User: Which surface does this antibody Fv cover on its target, a helix-turn-helix transcriptional regulator from Fastidiosibacteraceae?

Target: MSISKNKLSAAQAISEITGHLYFGDMVKSLRMCDNISQAEMARSIGISRQYLCNIESGERKADVELALKFAEYLKHPKEFFISRLLEDQLYTAGLDYTITLKAS

Starting antibody: VH: EVKLVESGGDLVKPGGSLKLSCAASGFTFSNYEMSWVRQTPDKRLEWVATISKSGSNKYYPDSVKGRFTISRDNAKNTLYLQIDSLKSEDTAIYFCARDDDKAGMDYWGQGTSVTVSS VL: DIVMTQSPATLSVTPGDRVSLSCRASQTIGKFLHWYQQKSHESPRLLIKFAKTLESGIPSRFSGSGSGSDFTLSINSVEPEDVGVYYCQNDNGMPLTFGGGTKLEIK

This is the structural model for those sequences.
């Protein structure tokens, strides 16, 4: 299962400029592609608007539990969201790796 | 020009029902969340409902939950508020407001007056 | 629920005065605070969004400051047309809540 290329177009363009697709930018791009407001997503997931805003901007990092809620809400594969979360963490540490998750 | 016009306010008895309308023009109605905010006689403002762009998600404070129903008809550019089991504390001016993720409630109608009196 | 507390309740001033209106949230709301002005017999009007950003068409004498739980609306030189009630509003989570208002009047 993969995320639609059309839903990632803006995030991929930013990634090509910066050299990396940040988790927060991906979340924001997918939300905006579905025409969902930041306030609506925060309400539905049960977090403050400030918390979601900080995740999307990169000022706060999501944990695995929150990333799973994002994947469920935005209707995308949980494995993709978790791999992107982990890749972002590695990238911040200076490591440019690709992570593929496989269910056991 | 963005314009919001409320109607349907009236004098009603406790336990009654009322349906408020808000006609929207000057913007793409379906691209915005919409809210109802009431102003009580003491001039306090109280949020009473918000509806998502599509109308599929609706939100209320506990004070009105179960009695108020927000709805929208995007084909008619109209927002609605159904008020059931009216109480004296529902006496207020009811405003419809456009809710913008990047601006808060940036446009308000003129309001429609609801009075609940025995 | 996040309680928004405004002070003072009434502020009487002379044109040209610099004034500050206080708004305090019962818990942190970050930047998700908006200010509205309501003149007599009018609906509220958005003045300042996200604590500090002036809405288009609002005179530059208005400014906002603060973050977290303590917020201030300032008018650097009050004009007679500024008479009205000023409300702050929490937009960080539900329920959306308003302060009780500060009435600004001219002596």

Advisor: It covers a largely polar patch of helices and loops, including Asn35, Ser37, Glu40, Arg43, Arg49 and Gln50. Antibody residues are marked HC or LC for heavy or light chain, numbered sequentially along each; unmarked residues are the target's. All structures and outcomes here are computed, and would take experiments to confirm.

User: What happens with HC Asn31 to Gln, HC Lys53 to Tyr and LC Asn92 to Ser?

Advisor: Predicted binding is greatly reduced. Originally, HC Asn31 grazes Asn35, HC Lys53 hydrogen-bonds to it, and LC Asn92 bonds to the backbone of Arg49 and Gln50. The variant has no reliable pose, so disruption of those bonds is only a possible cause.

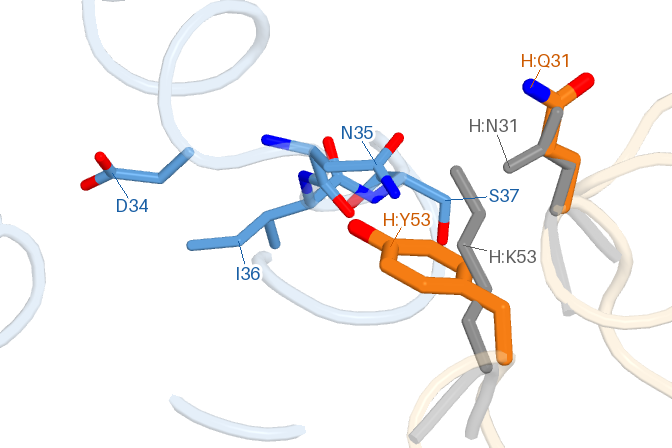
HC Lys53 to Tyr and HC Asn31 to Gln are overlaid on the earlier pose near Asn35, with old side chains gray, new ones orange and target residues blue. In every panel, a dashed line is a polar contact in that particular model; some don't hold up in repeat predictions, and the text doesn't count them.

User: And HC Tyr59 to Ser, LC Thr28 to Ser and LC Asp91 to Ile?

Advisor: The modelled interaction gets much weaker, with no dependable placement. LC Thr28 only brushes Gln50, so likelier causes are losing the HC Tyr59 ring against Glu40 and Arg43, or the LC Asp91 salt bridge to Arg49.

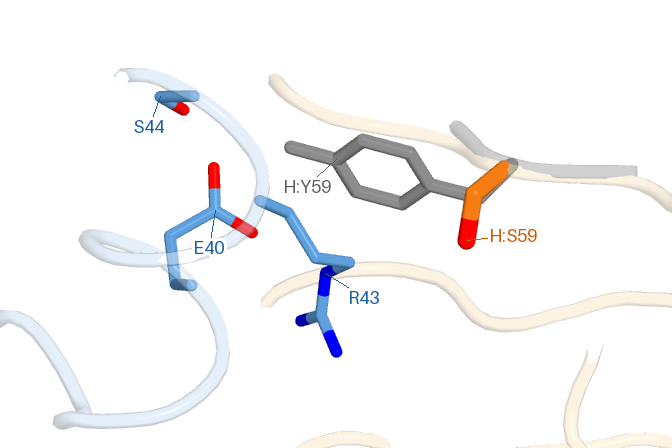
HC Tyr59 to Ser is overlaid on the earlier pose beside Glu40 and Arg43.

User: What about HC Glu33 to Asp with HC Lys102 to Asp?

Advisor: Predicted binding is greatly improved, and this becomes the working design. The shorter HC Asp33 keeps the Ser37 hydrogen bond and Arg43 salt bridge without crowding the negative Glu40. HC Lys102 grazes Arg49, whereas its replacement has no steady contact. HC Ser52 gains packing against Glu40, and HC Lys53 against Asn35 and Ser37. Either edit may relieve charge repulsion.

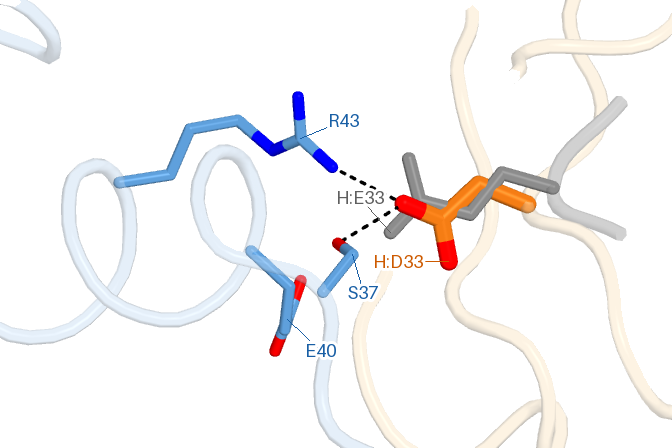
HC Glu33 to Asp is shown with Ser37, Glu40 and Arg43.

User: How about HC Asp33 to Arg, HC Asn57 to Arg and LC Asn92 to Thr?

Advisor: The set is predicted to be severely damaging, leaving no trustworthy pose. Bulky, positive arginines replace a salt-bridge partner of Arg43 and a compact hydrogen-bond partner of Glu40. Branched threonine might also disturb the bonds to the Arg49 and Gln50 backbone.

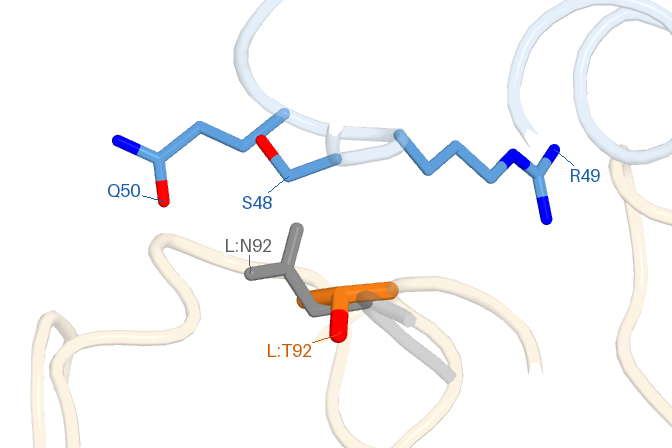
LC Asn92 to Thr is overlaid on the earlier pose near Arg49 and Gln50.

User: What of LC Ile29 to Pro, LC Gly30 to Asp and LC Asp91 to Asn?

Advisor: Predicted binding drops sharply, and the placement is uncertain. Neutral asparagine cannot keep the Arg49 salt bridge, while adding proline and removing glycine could reshape the loop that skims Gln50.

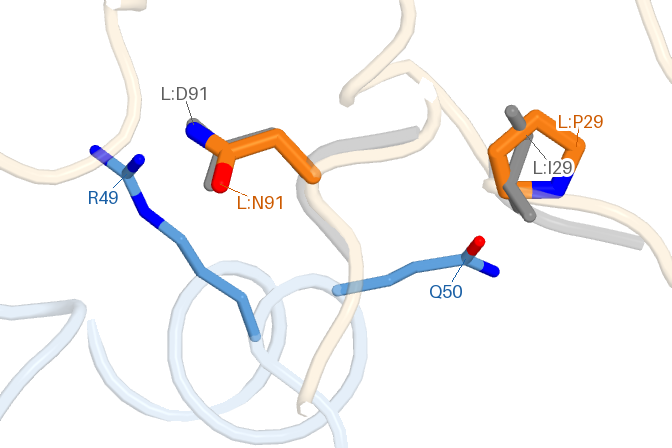
LC Asp91 to Asn and LC Ile29 to Pro are overlaid on the earlier pose by Arg49 and Gln50.

User: And HC Ser52 to Thr with HC Tyr59 to Asn?

Advisor: The modelled interaction becomes far weaker, without a convincing pose. Both original residues rest against Glu40, and the tyrosine also meets Arg43 and hydrogen-bonds to Glu40 and Ser44. Asparagine probably cannot span that surface, though the threonine may contribute.

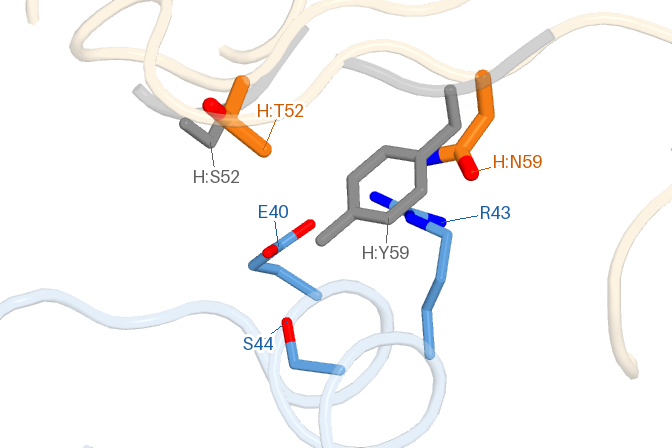
HC Tyr59 to Asn and HC Ser52 to Thr appear with Glu40, Arg43 and Ser44.

User: What do HC Asn31 to Tyr and LC Phe50 to Tyr do?

Advisor: Predicted binding is reduced. HC residue 31 still only grazes Asn35, while LC Tyr50 turns a glancing contact with Arg49 into packing and a hydrogen bond. These contacts do not explain the decline.

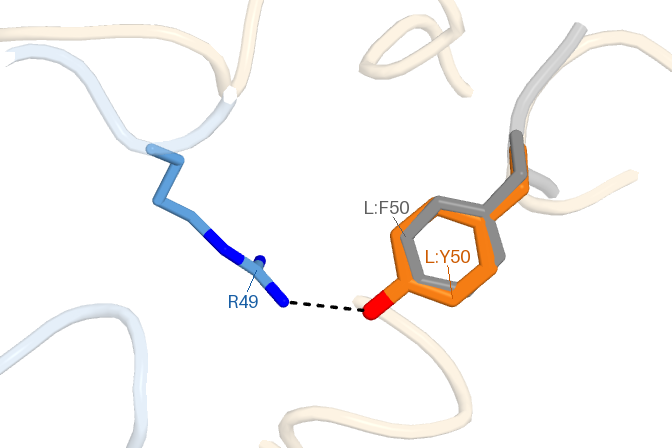
LC Phe50 to Tyr is shown beside Arg49.

User: How about HC Asn57 to Leu, LC Ile29 to Phe and LC Phe50 to Ile?

Advisor: Together they are predicted to be highly damaging, and no clear pose emerges. Leucine cannot reproduce asparagine's side-chain hydrogen bond to Glu40. The original LC residues lightly touch Gln50 and Arg49, so their replacements might act through loop shape.

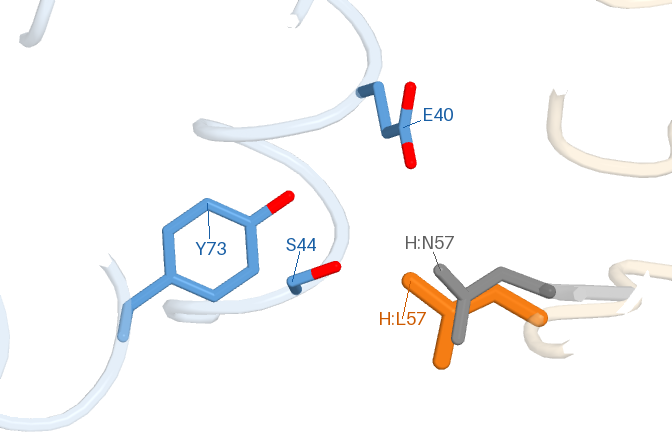
HC Asn57 to Leu appears with Glu40, Ser44 and Tyr73.

User: And HC Asp101 to Tyr with LC Asn92 to Tyr?

Advisor: Predicted binding falls steeply, with no credible arrangement. HC Asp101 forms salt bridges with Arg31 and Arg49 and hydrogen-bonds to the backbone of Gln38 and Ala39. A large neutral ring probably suits that site poorly, but the second tyrosine could also upset backbone bonds at Arg49 and Gln50.

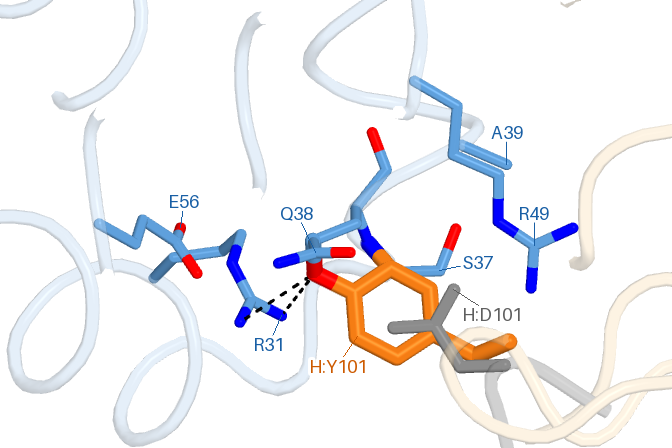
HC Asp101 to Tyr is shown among Arg31, Gln38, Ala39 and Arg49.

User: What about HC Ser30 to Asn and LC Asn92 to Asp?

Advisor: Predicted binding is essentially unchanged, and the working design stays as it is. HC residue 30 remains at the fringe of Asn35. LC Asp92, shaped much like asparagine, preserves the backbone bonds to Arg49 and Gln50 and adds another to the Arg49 backbone.

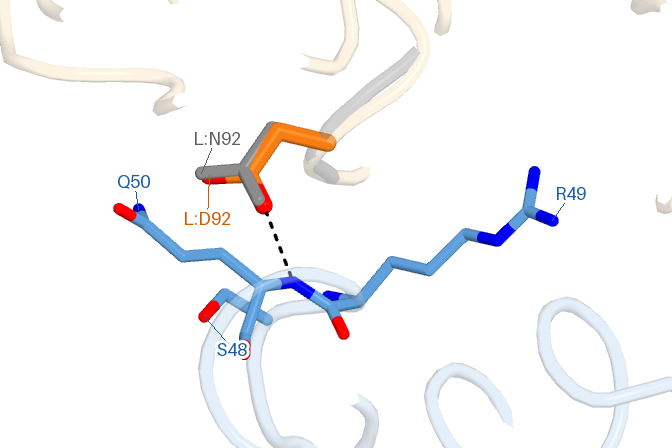
LC Asn92 to Asp appears beside Ser48, Arg49 and Gln50.

User: What follows from HC Tyr59 to Phe and LC Thr28 to Asp?

Advisor: The modelled interaction gets stronger, and both edits carry forward. HC Phe59 loses the hydrogen bonds to Glu40 and Ser44 but still lies against Glu40 and Arg43, suggesting the ring matters more than the hydroxyl. LC Asp28 newly brushes Gln50, while HC Asp33 loses its Arg43 salt bridge and nears Glu40. The contacts leave the gain unexplained.

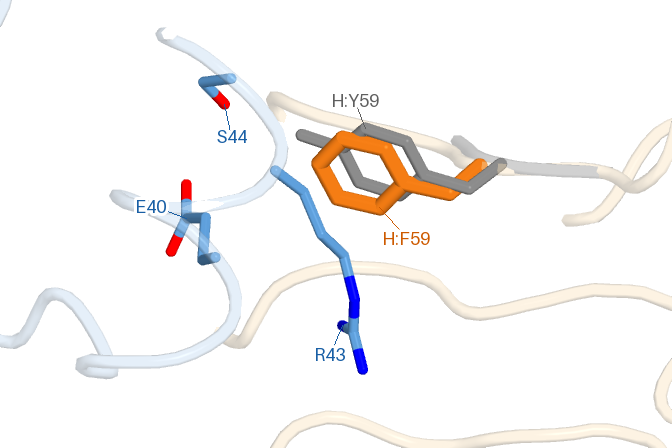
HC Tyr59 to Phe is shown with Glu40, Arg43 and Ser44.

User: And HC Ser52 to Asn, LC Met94 to Phe and LC Pro95 to Thr?

Advisor: This combination is predicted to be advantageous and joins the working design. HC Asn52 adds a hydrogen bond to Glu40, and LC Phe94 keeps the packing against Arg43 while bonding to it through its own backbone. LC residue 95 has no steady contact either way. HC Asn57 trades Glu40 packing for a Ser44 hydrogen bond, and HC Lys53 loses its bond to Asn35. The new bonds plausibly outweigh the losses.

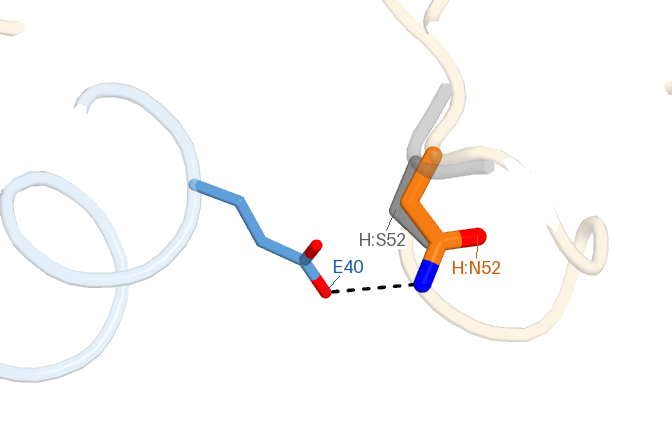
HC Ser52 to Asn appears next to Glu40.

User: What of HC Asp33 to Asn, HC Phe59 to Leu and LC Phe32 to Met?

Advisor: Predicted binding is much reduced, with no reliable pose. The Ser37 partner loses its charge, and aromatic rings disappear from against Glu40 and Arg43 and from against Arg49, Gln50 and Cys53. Aliphatic replacements may fit these surfaces less well.

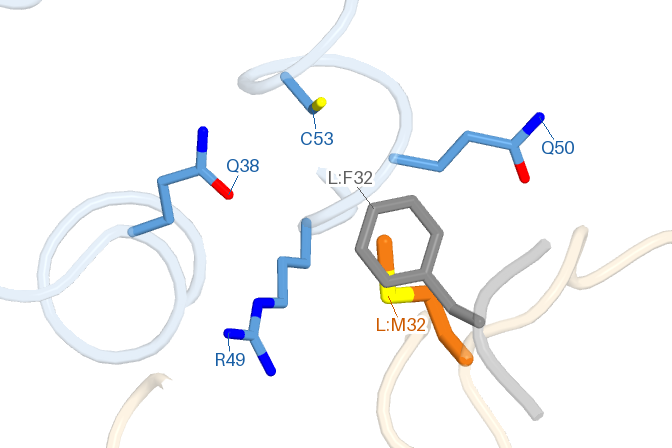
LC Phe32 to Met is shown with Arg49, Gln50 and Cys53.

User: How about HC Phe59 to Ile, LC Asp28 to Leu and LC Asn92 to Glu?

Advisor: The modelled interaction gets far weaker. HC Ile59 still meets Arg43 but loses Glu40, and LC Leu28 leaves Gln50. The longer LC Glu92 lies against Ser48 and Arg49 and bonds to the target backbone, but its own backbone bond to Arg49 disappears. HC Asn57 loses its bonds to Glu40 and Ser44, and HC Asp101 its bond to Ala39. New bonds elsewhere to Asn35 and Gln50 apparently cannot compensate.

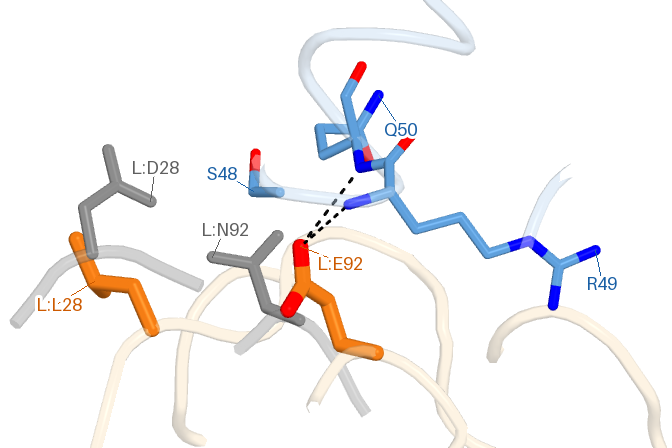
LC Asn92 to Glu and LC Asp28 to Leu appear with Ser48, Arg49 and Gln50.

User: And HC Lys53 to Thr, LC Phe32 to Gly and LC Phe94 to Tyr?

Advisor: These are predicted to be very damaging, leaving the pose unresolved. Glycine removes the ring covering Arg49, Gln50 and Cys53, a plausible cost, although the other edits could disturb packing at Asn35 and Arg43.

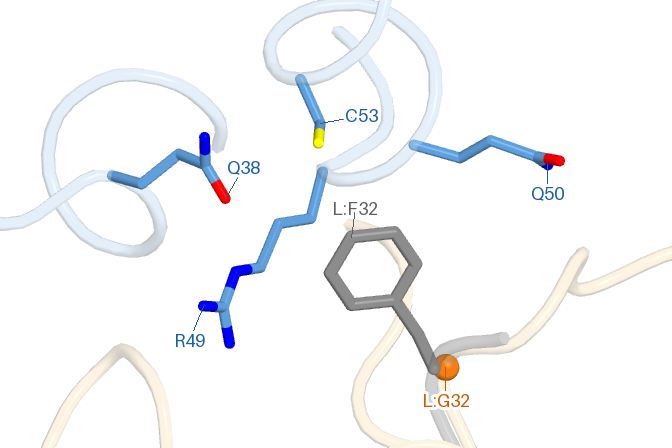
LC Phe32 to Gly is overlaid on the earlier pose near Arg49, Gln50 and Cys53.

User: What happens with HC Asp33 to Pro and HC Asn52 to Leu?

Advisor: Predicted binding is sharply reduced, with no dependable placement. The original side chains hydrogen-bond to Ser37 and Glu40 respectively. Neither nonpolar replacement can do so, which may explain the loss.

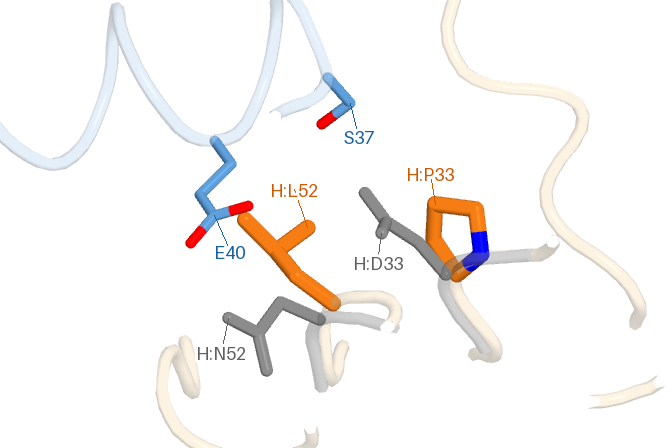
HC Asn52 to Leu and HC Asp33 to Pro are overlaid on the earlier pose by Ser37 and Glu40.

User: Which design comes out best, and what does this target want?

Advisor: The best carries HC Asp33, HC Asn52, HC Phe59, HC Asp102, LC Asp28, LC Phe94 and LC Thr95. Its interface is confidently modelled, and predicted binding is greatly improved over the start.

Final antibody: VH: EVKLVESGGDLVKPGGSLKLSCAASGFTFSNYDMSWVRQTPDKRLEWVATINKSGSNKFYPDSVKGRFTISRDNAKNTLYLQIDSLKSEDTAIYFCARDDDDAGMDYWGQGTSVTVSS VL: DIVMTQSPATLSVTPGDRVSLSCRASQDIGKFLHWYQQKSHESPRLLIKFAKTLESGIPSRFSGSGSGSDFTLSINSVEPEDVGVYYCQNDNGFTLTFGGGTKLEIK

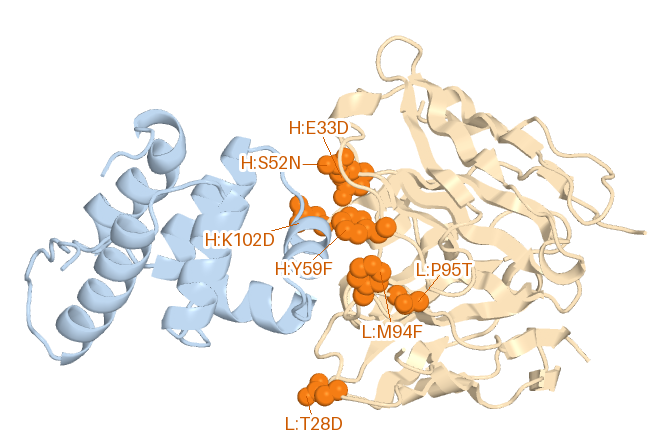
The final complex shows the target in pale blue, the antibody in pale orange and the changed side chains as orange spheres.

Because the edits come in groups, individual preferences are inferences. The predictions favor short acids at HC 101, facing Arg31 and Arg49, at LC 91, facing Arg49, and at HC 33, facing Ser37. They favor compact amides at HC 52 and HC 57 around Glu40, and asparagine or aspartate at LC 92 along the Arg49 and Gln50 backbone. Phenylalanines supply the packing: HC 59 against Glu40 and Arg43, LC 94 against Arg43, and LC 32 against Arg49, Gln50 and Cys53. The predictions disfavor removing those acids or rings, or putting bulky or nonpolar side chains in place of the compact hydrogen-bonding ones.